Edit by edit: a 75-residue minibinder against a GNAT family acetyltransferase

The target is a GNAT family acetyltransferase from Youngiibacter, and the sequence shown may be only one domain of it.

Target sequence: MDASGISLCREVGFDDAMCIADWLEDPEVRMHLNEMEGISETIREKAFNCRLPSYTPLFSSRGRFFVIRLDGNAIGYANLLQKGTAHEVVIVIGRKDLWGKGYGRNALNRLLFHAFLDIRTEKVLAKIKSRNIRSLNLFKHIGFRECQPGEETVCLTMDLSGFMKKAA

Starting binder sequence: MSEEVREAIEELARIAHAGDKKEARELIARVQRMRAEASDPSDAEKLRKIIALLMPFLEGGPVSEREFFDLVRAS

Here is the predicted structure of the unmutated complex.
Amino acid sequence: MDASGISLCREVGFDDAMCIADWLEDPEVRMHLNEMEGISETIREKAFNCRLPSYTPLFSSRGRFFVIRLDGNAIGYANLLQKGTAHEVVIVIGRKDLWGKGYGRNALNRLLFHAFLDIRTEKVLAKIKSRNIRSLNLFKHIGFRECQPGEETVCLTMDLSGFMKKAA
Amino acid sequence: MSEEVREAIEELARIAHAGDKKEARELIARVQRMRAEASDPSDAEKLRKIIALLMPFLEGGPVSEREFFDLVRAS
């Protein structure tokens, strides 16, 4: 499927932050995530006390954070977290009705462009729960290779050569 | 697409990844020679796109995401 209309945006507005908090509180979304410490609660607390002029700093403090948009509407988020000379990728399509439609694949390809040709990382790492078959299949289809199997979490990697082979 | 054009696309990615402006200038010169000899319109268009991607890079700007994917998907 052609997932045109996908964009990765660095700015995080109030409505984006609320969507992200909602997704992080959804059990079906949360079950696939490795680490969830306190971010939805932090978002809710700041929104309850006063509206911020921008929510971007809240999300970008540990890496490059992106809102994934489809035709201008927030549908998910992504993050590139620096790990030495590599970057760990996190990508979430929070809109469950949009799962399995190629939007995750399109966003991941664009994120890999940023990682290799903007950030210039040596490699991209992904840590995916072994039960998350959809994400494992997506990442392997894109060209990630399993670097370390695990009972609960699989580690996958990709370098520039792998990205170029699949992007073509 | 000719093998030389495919190799040029891969080299563009390596150069952009490394940030190597000297190699970028050398690739542009090679691609311009390839354009002068290209008989296949599809190859000629890909060669033009390689130059279009590298010119902003030489000026300190980013490689265009849209133009990059236009180039590699057409390959």

Every structure here is a computer model, and every binding effect is a prediction scored from those modelled interfaces, not a laboratory measurement.

Trial 1 makes three edits to the binder: Arg14Lys, Phe68Ser and Phe69Tyr. Predicted affinity decreases sharply, so the starting design stays the incumbent; edits are kept only when a trial beats it. Phe68 and Phe69 sit on helix 4. Phe68 packs against the target's Phe113, Leu117, Phe163 and Met164, and Phe69 against its Asn109, Arg110, Phe113 and Phe163. Arg14, on helix 1, only grazes the target's Leu160. With the edits, the model can't place the binder confidently, so there are no new contacts to read. A likely reason is that serine is too small and polar for such a greasy patch.

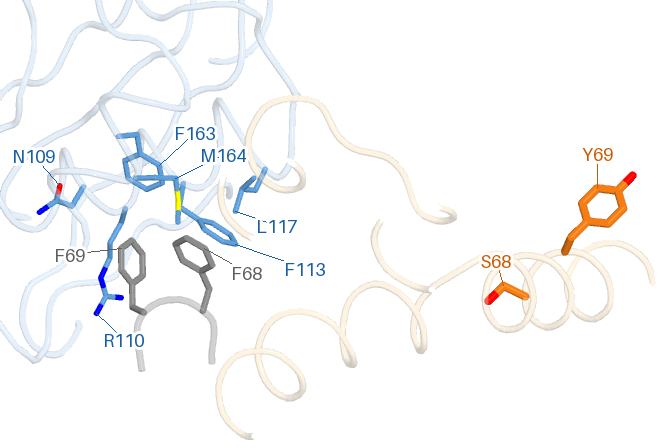
Phe68Ser and Phe69Tyr, laid onto the earlier design's pose, with the old side chains gray, the new ones orange and target residues including Phe113, Leu117 and Phe163 blue. Only one of the repeated predictions is pictured each time, with dashes for its possible hydrogen bonds; the text follows the consensus of the predictions, so the two can differ.

Trial 2 combines Ala16Asn, His17Trp and Val72Leu. Again there is a large predicted decrease in affinity, and nothing is kept. On helix 1, Ala16 makes a hydrogen bond through its backbone to the target's Arg120, while His17 packs on Phe116, Arg120 and Leu160. Val72, on helix 4, packs on the target's Ala167. No reliable pose survives the edits. All three side chains grow, so crowding may contribute, though the trial can't say at which position.

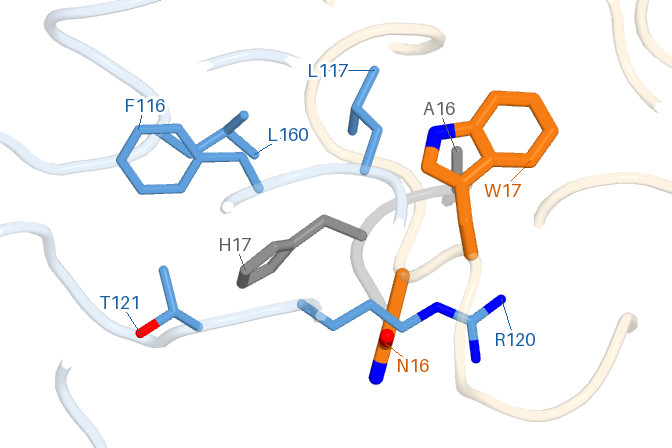
His17Trp and Ala16Asn, laid onto the earlier design's pose, with target residues including Phe116, Arg120 and Leu160.

Trial 3 brings Phe57Met, Ser64Met and Glu65Leu. Predicted affinity falls a long way and the incumbent stands. Glu65, on helix 4, is the busiest of the three: it forms a salt bridge with the target's Arg110, hydrogen-bonds to His114 and packs on Phe113. Phe57 and Ser64 make only marginal contact, with Arg120 and Phe113. The edited interface isn't modelled confidently. Leucine has no charge to pair with Arg110, which probably matters here.

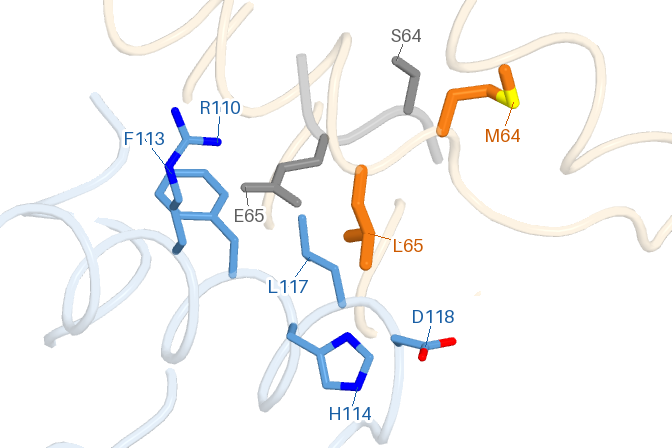
Glu65Leu and Ser64Met, with target residues including Arg110, Phe113 and His114.

Trial 4 tests Ile9Val, Glu65Asp and Phe68Leu. The outcome is another large predicted decrease, so none of these goes forward. Glu65 and Phe68 hold the contacts already described, and Ile9, on helix 1, lightly touches the target's Met164. The model loses its confident placement. Aspartate keeps the charge but is shorter, and leucine stays greasy but lacks the aromatic ring; either change could be costly, and they aren't separated.

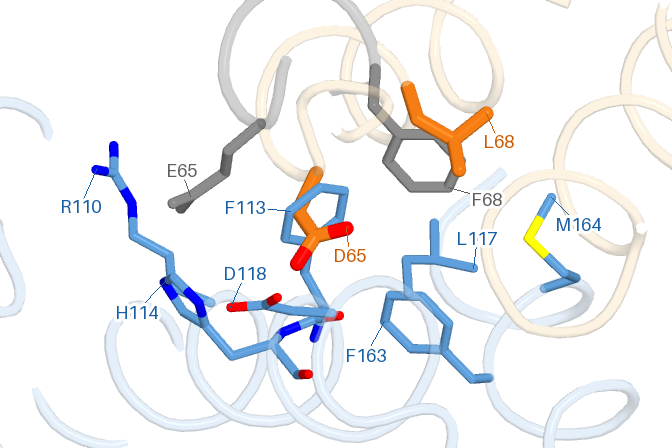
Glu65Asp and Phe68Leu, laid onto the earlier design's pose, with target residues including Arg110, Phe113, Leu117 and Phe163.

Trial 5 tries Ala13Tyr, Ala16Ile and Phe69Met. Predicted affinity is essentially unchanged, and the incumbent is retained. Ala13, on helix 1, packs only on the target's Met164; Tyr13 reaches Leu117, Phe163, Met164 and Ala167 and hydrogen-bonds to the backbone of Ala167. Ile16 packs on Leu117, but position 16 no longer shows its backbone bond to Arg120. Met69 keeps Asn109 and Arg110 and loses Phe113 and Phe163. The whole pose shifts, so gains and losses may simply cancel.

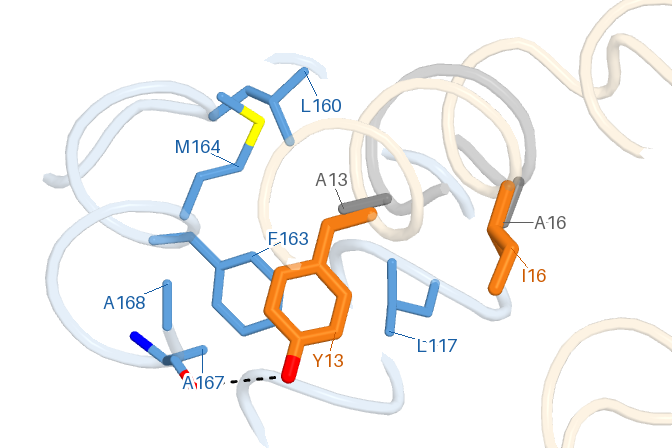
Ala13Tyr and Ala16Ile, with target residues including Leu117, Phe163, Met164 and Ala167.

Trial 6 carries Phe68Ile, Phe69Gln and Val72Ala, all on helix 4. Predicted affinity decreases heavily; the incumbent remains. These positions together cover the target's Phe113, Leu117, Phe163, Met164 and Ala167, and after the edits no dependable pose is left. The edits remove both aromatic rings and shrink the valine, which plausibly strips away much of the greasy contact.

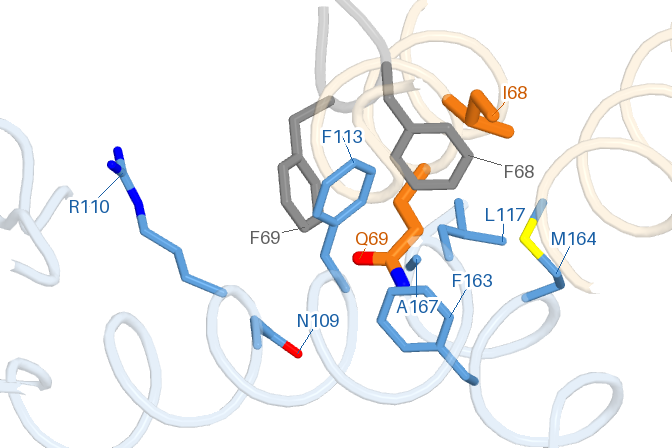
Phe68Ile and Phe69Gln, laid onto the earlier design's pose, with target residues including Phe113, Leu117, Phe163 and Met164.

Trial 7 pairs Ala13Leu and His17Asp on helix 1 with Val72Ser on helix 4. It ends in a steep predicted loss of affinity, and the edits are dropped. Before them, Ala13 packs on the target's Met164, His17 on Phe116, Arg120 and Leu160, and Val72 on Ala167. Afterwards the modelled placement is unreliable. One possible factor is the negative charge that Asp17 brings beside Phe116 and Leu160.

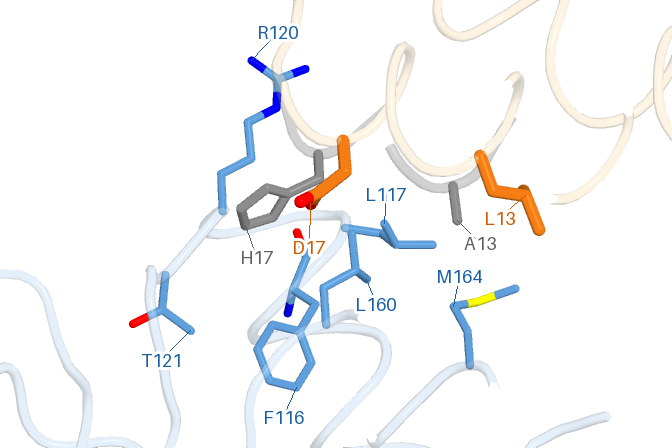
His17Asp and Ala13Leu, laid onto the earlier design's pose, with target residues including Phe116, Arg120, Leu160 and Met164.

Trial 8 has two edits, Phe68Glu and Phe69Tyr. Predicted affinity drops by a large margin, leaving the incumbent in place. Phe68 is surrounded by the target's Phe113, Leu117, Phe163 and Met164, and the model finds no trustworthy pose once it is replaced. A charged glutamate is a poor match for those greasy neighbours, though Tyr69 may share the blame.

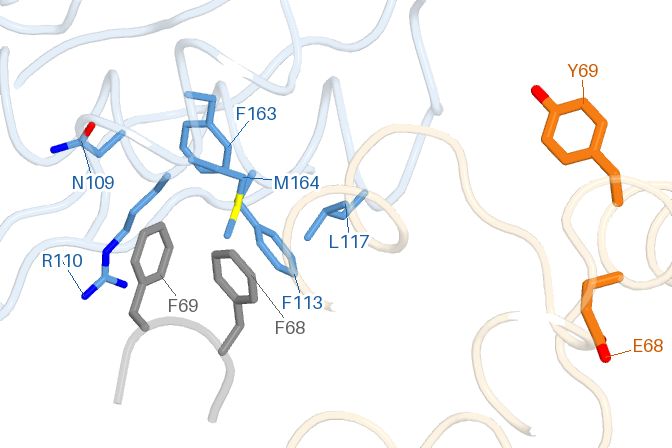
Phe69Tyr and Phe68Glu, laid onto the earlier design's pose, with target residues including Arg110, Phe113, Leu117 and Phe163.

Trial 9 consists of Val63Ser, Phe69Leu and Arg73Gly. The prediction is a large decrease in affinity, and the incumbent holds. This time the contacts can be read. Leu69 keeps Asn109 but loses the target's Arg110, Phe113 and Phe163. Ser63, in a loop, still packs on Phe113 and adds Leu117, while Gly73 gives up slight contacts with Asn106 and Ala167. The smaller, non-aromatic side chain at 69 is the clearest visible loss.

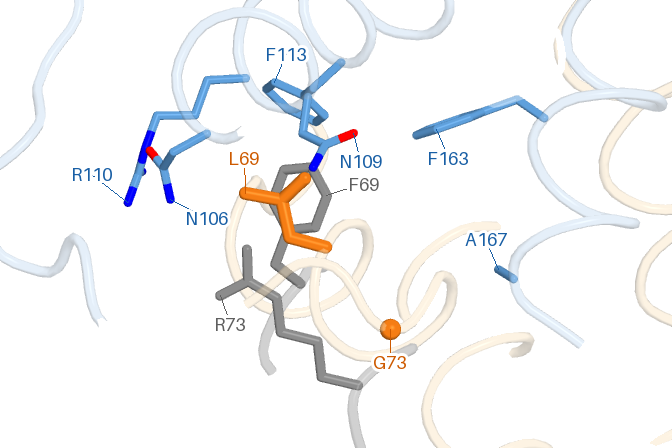
Phe69Leu and Arg73Gly, with target residues including Asn109, Arg110, Phe113 and Phe163.

Trial 10 introduces His17Asn and Ser75Asp. Predicted affinity increases, and both edits join the new incumbent. Asn17 swaps packing on the target's Phe116 and Arg120 for side-chain hydrogen bonds to the backbones of Phe116 and Thr121, and it still packs on Leu160. Ala13 also picks up Leu160. Residue 75 has no steady contact before or after, so the new polar bonds at 17 are the likelier source of the gain.

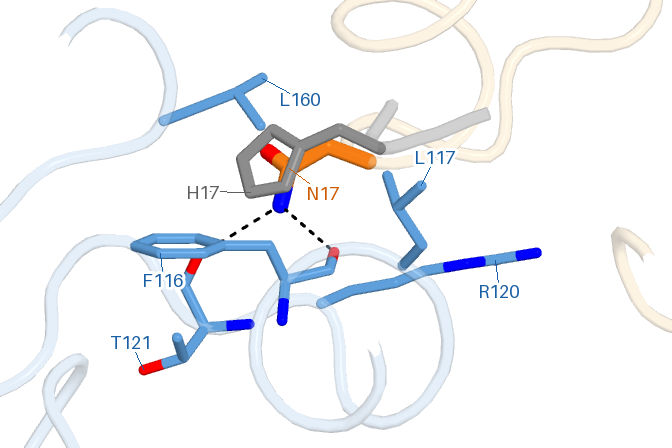
His17Asn, with target residues including Phe116, Thr121 and Leu160.

Trial 11 adds Glu10Tyr, Arg66Gln and Phe69Trp to that design. A large predicted decrease follows, and the incumbent is unchanged. Glu10 and Arg66 make only light contact, with the target's Met164 and Met1, whereas Phe69 packs on Phe113 and Phe163. No confident interface emerges. Tryptophan is aromatic but larger than phenylalanine, so it may not fit, though the other edits can't be excluded.

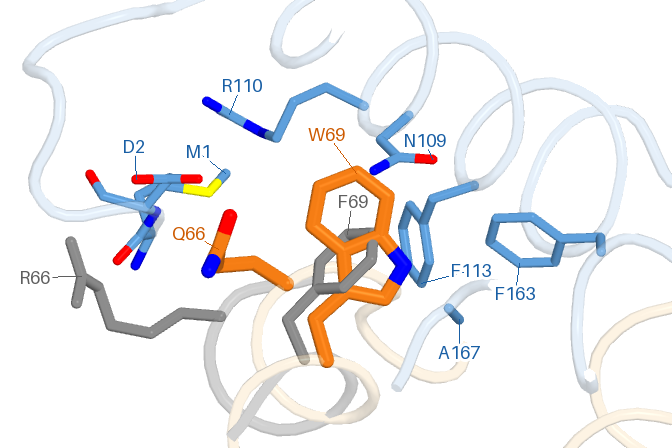
Phe69Trp and Arg66Gln, laid onto the earlier design's pose, with target residues including Met1, Phe113 and Phe163.

Trial 12 applies Met1Lys and Val72Thr. Predicted affinity decreases, plainly but not drastically, and neither edit is kept. Residue 1 doesn't steadily touch the target in either form. Val72 packs on the target's Ala167, while Thr72 manages only a faint contact with Met164. Threonine is similar in size but more polar, which probably suits this greasy spot less well.

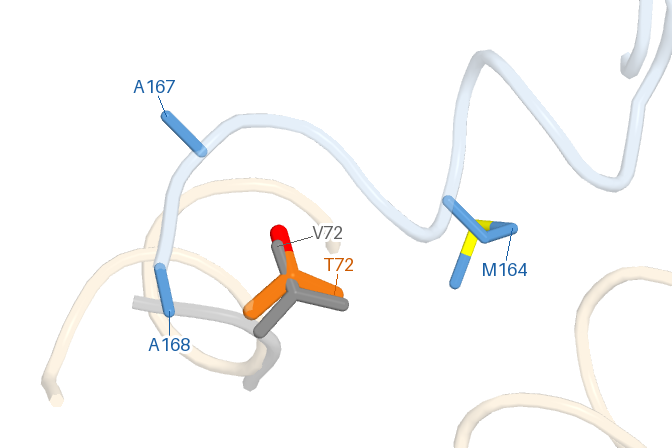
Val72Thr, with target residues Met164, Ala167 and Ala168.

Trial 13 returns to Glu65Asp, now with Arg73Met. Predicted affinity again falls sharply, and the incumbent survives. Glu65 packs on the target's Arg110 and Phe113 and holds the salt bridge with Arg110; Arg73 has no steady contact. The edited complex has no confident pose. The shorter aspartate may not sustain the same pairing and packing.

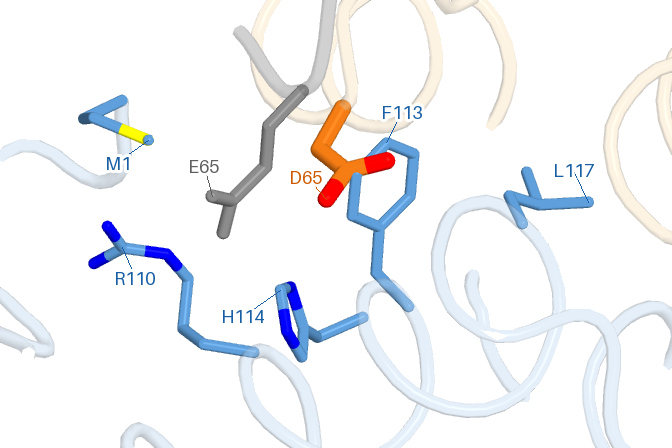
Glu65Asp, laid onto the earlier design's pose, with target residues including Arg110, Phe113 and His114.

Trial 14 puts in Asn17Leu, Glu65Met and Phe68Trp. The predicted loss of affinity is large, and all three are discarded. They replace the hydrogen bonds to the backbones of the target's Phe116 and Thr121, the salt bridge to Arg110, and the packing around Phe113, Leu117, Phe163 and Met164. The model can't settle on an interface. Neither leucine nor methionine can replace those polar interactions, a plausible part of the problem.

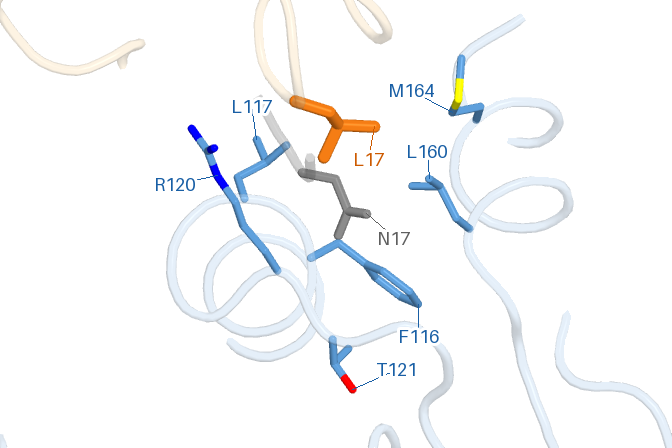
Asn17Leu, with target residues including Phe116, Thr121 and Leu160.

Trial 15 joins Phe68Leu with Arg73Ile. Predicted affinity decreases greatly, so the incumbent carries on. Arg73 makes no steady contact, while Phe68 sits in its usual greasy surroundings. The pose is lost once more. As in the earlier trial with Leu68, the missing aromatic ring is a reasonable suspect, but Ile73 changes alongside it.

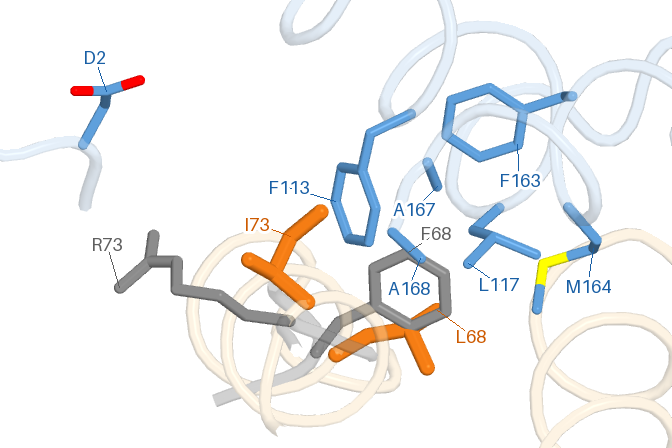
Phe68Leu and Arg73Ile, laid onto the earlier design's pose, with target residues including Phe113, Leu117, Phe163 and Met164.

Trial 16 combines Met1Lys, Ala16Val and Asp40Ser. Predicted affinity increases, and all three edits enter the new incumbent. Val16 packs on the target's Leu117, although the backbone hydrogen bond to Arg120 is absent from this model. Residues 1 and 40 have no steady contact before or after. The added greasy surface at 16 is the only visible gain, so it is the best guess at the cause.

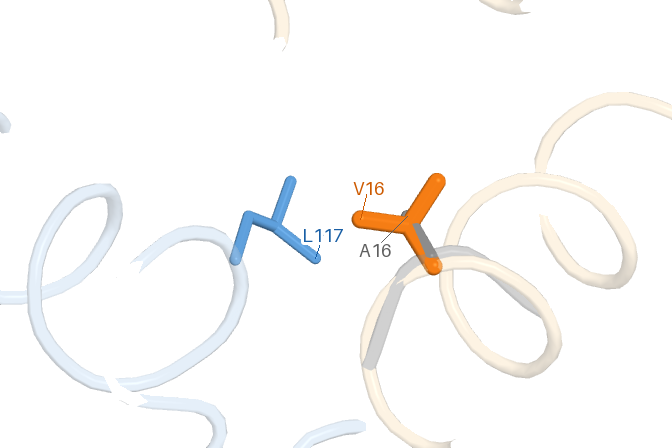
Ala16Val, with target residue Leu117.

Trial 17 makes three edits on helix 1: Glu4Ala, Glu10Ile and Ala13Gly. Predicted affinity increases again, and all three are carried forward. Ile10 packs on the target's Met164, Lys165 and Ala168, where Glu10 barely reached Met164. Arg6 gains a side-chain hydrogen bond to the backbone of Lys165, and both Arg6 and Ile9 now pack on Ala168. Gly13 has weaker contacts than Ala13, Phe69 loses Phe163, and residue 4 touches nothing steadily. Replacing a charge with a greasy side chain at 10 probably helps, but the trial doesn't isolate it.

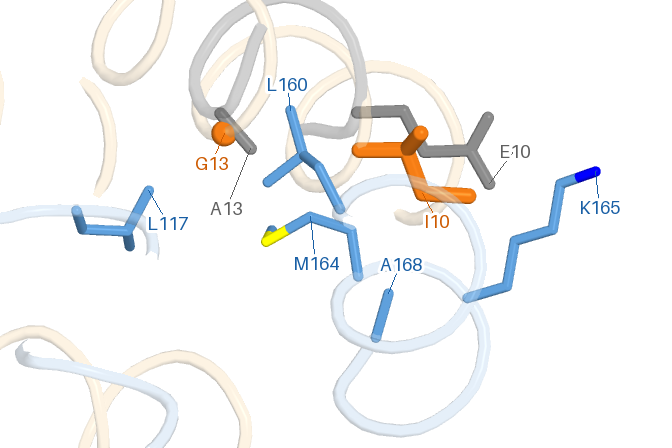
Ala13Gly and Glu10Ile, with target residues including Leu160, Met164, Lys165 and Ala168.

The design from trial 17 is the overall best, with a large predicted increase in affinity over the start and a confidently modelled interface.

Final binder sequence: KSEAVREAIIELGRIVNAGDKKEARELIARVQRMRAEASSPSDAEKLRKIIALLMPFLEGGPVSEREFFDLVRAD

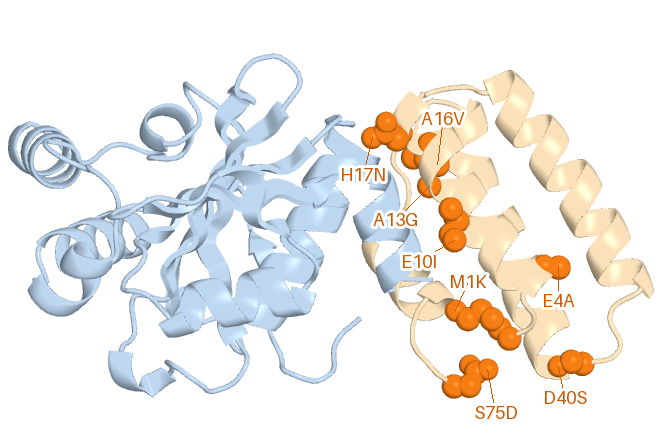
The whole final complex, with the target pale blue, the binder pale orange and the side chains that differ from the start shown as orange spheres.

What does this target want from a binder? The predictions favor phenylalanine at 68, facing the target's Phe113, Leu117, Phe163 and Met164. Serine, leucine, isoleucine, glutamate and tryptophan all appear there in trials with large losses, though always beside other edits. Phenylalanine is also the safest choice at 69; methionine appears in the one trial there that breaks even. Keep glutamate at 65 to pair with the target's Arg110, since even aspartate coincides with large losses. Keep valine at 72, against Ala167.

On helix 1, the predictions favor asparagine at 17, for its hydrogen bonds to the target's backbone, and a modest greasy residue such as valine at 16, against Leu117. Isoleucine at 10 suits the patch around Met164 and Ala168. Glycine at 13 comes with a gain, but its contacts don't explain why. Above all, avoid polar or charged side chains in the greasy patch at 68, and don't assume that a bigger side chain fills it better.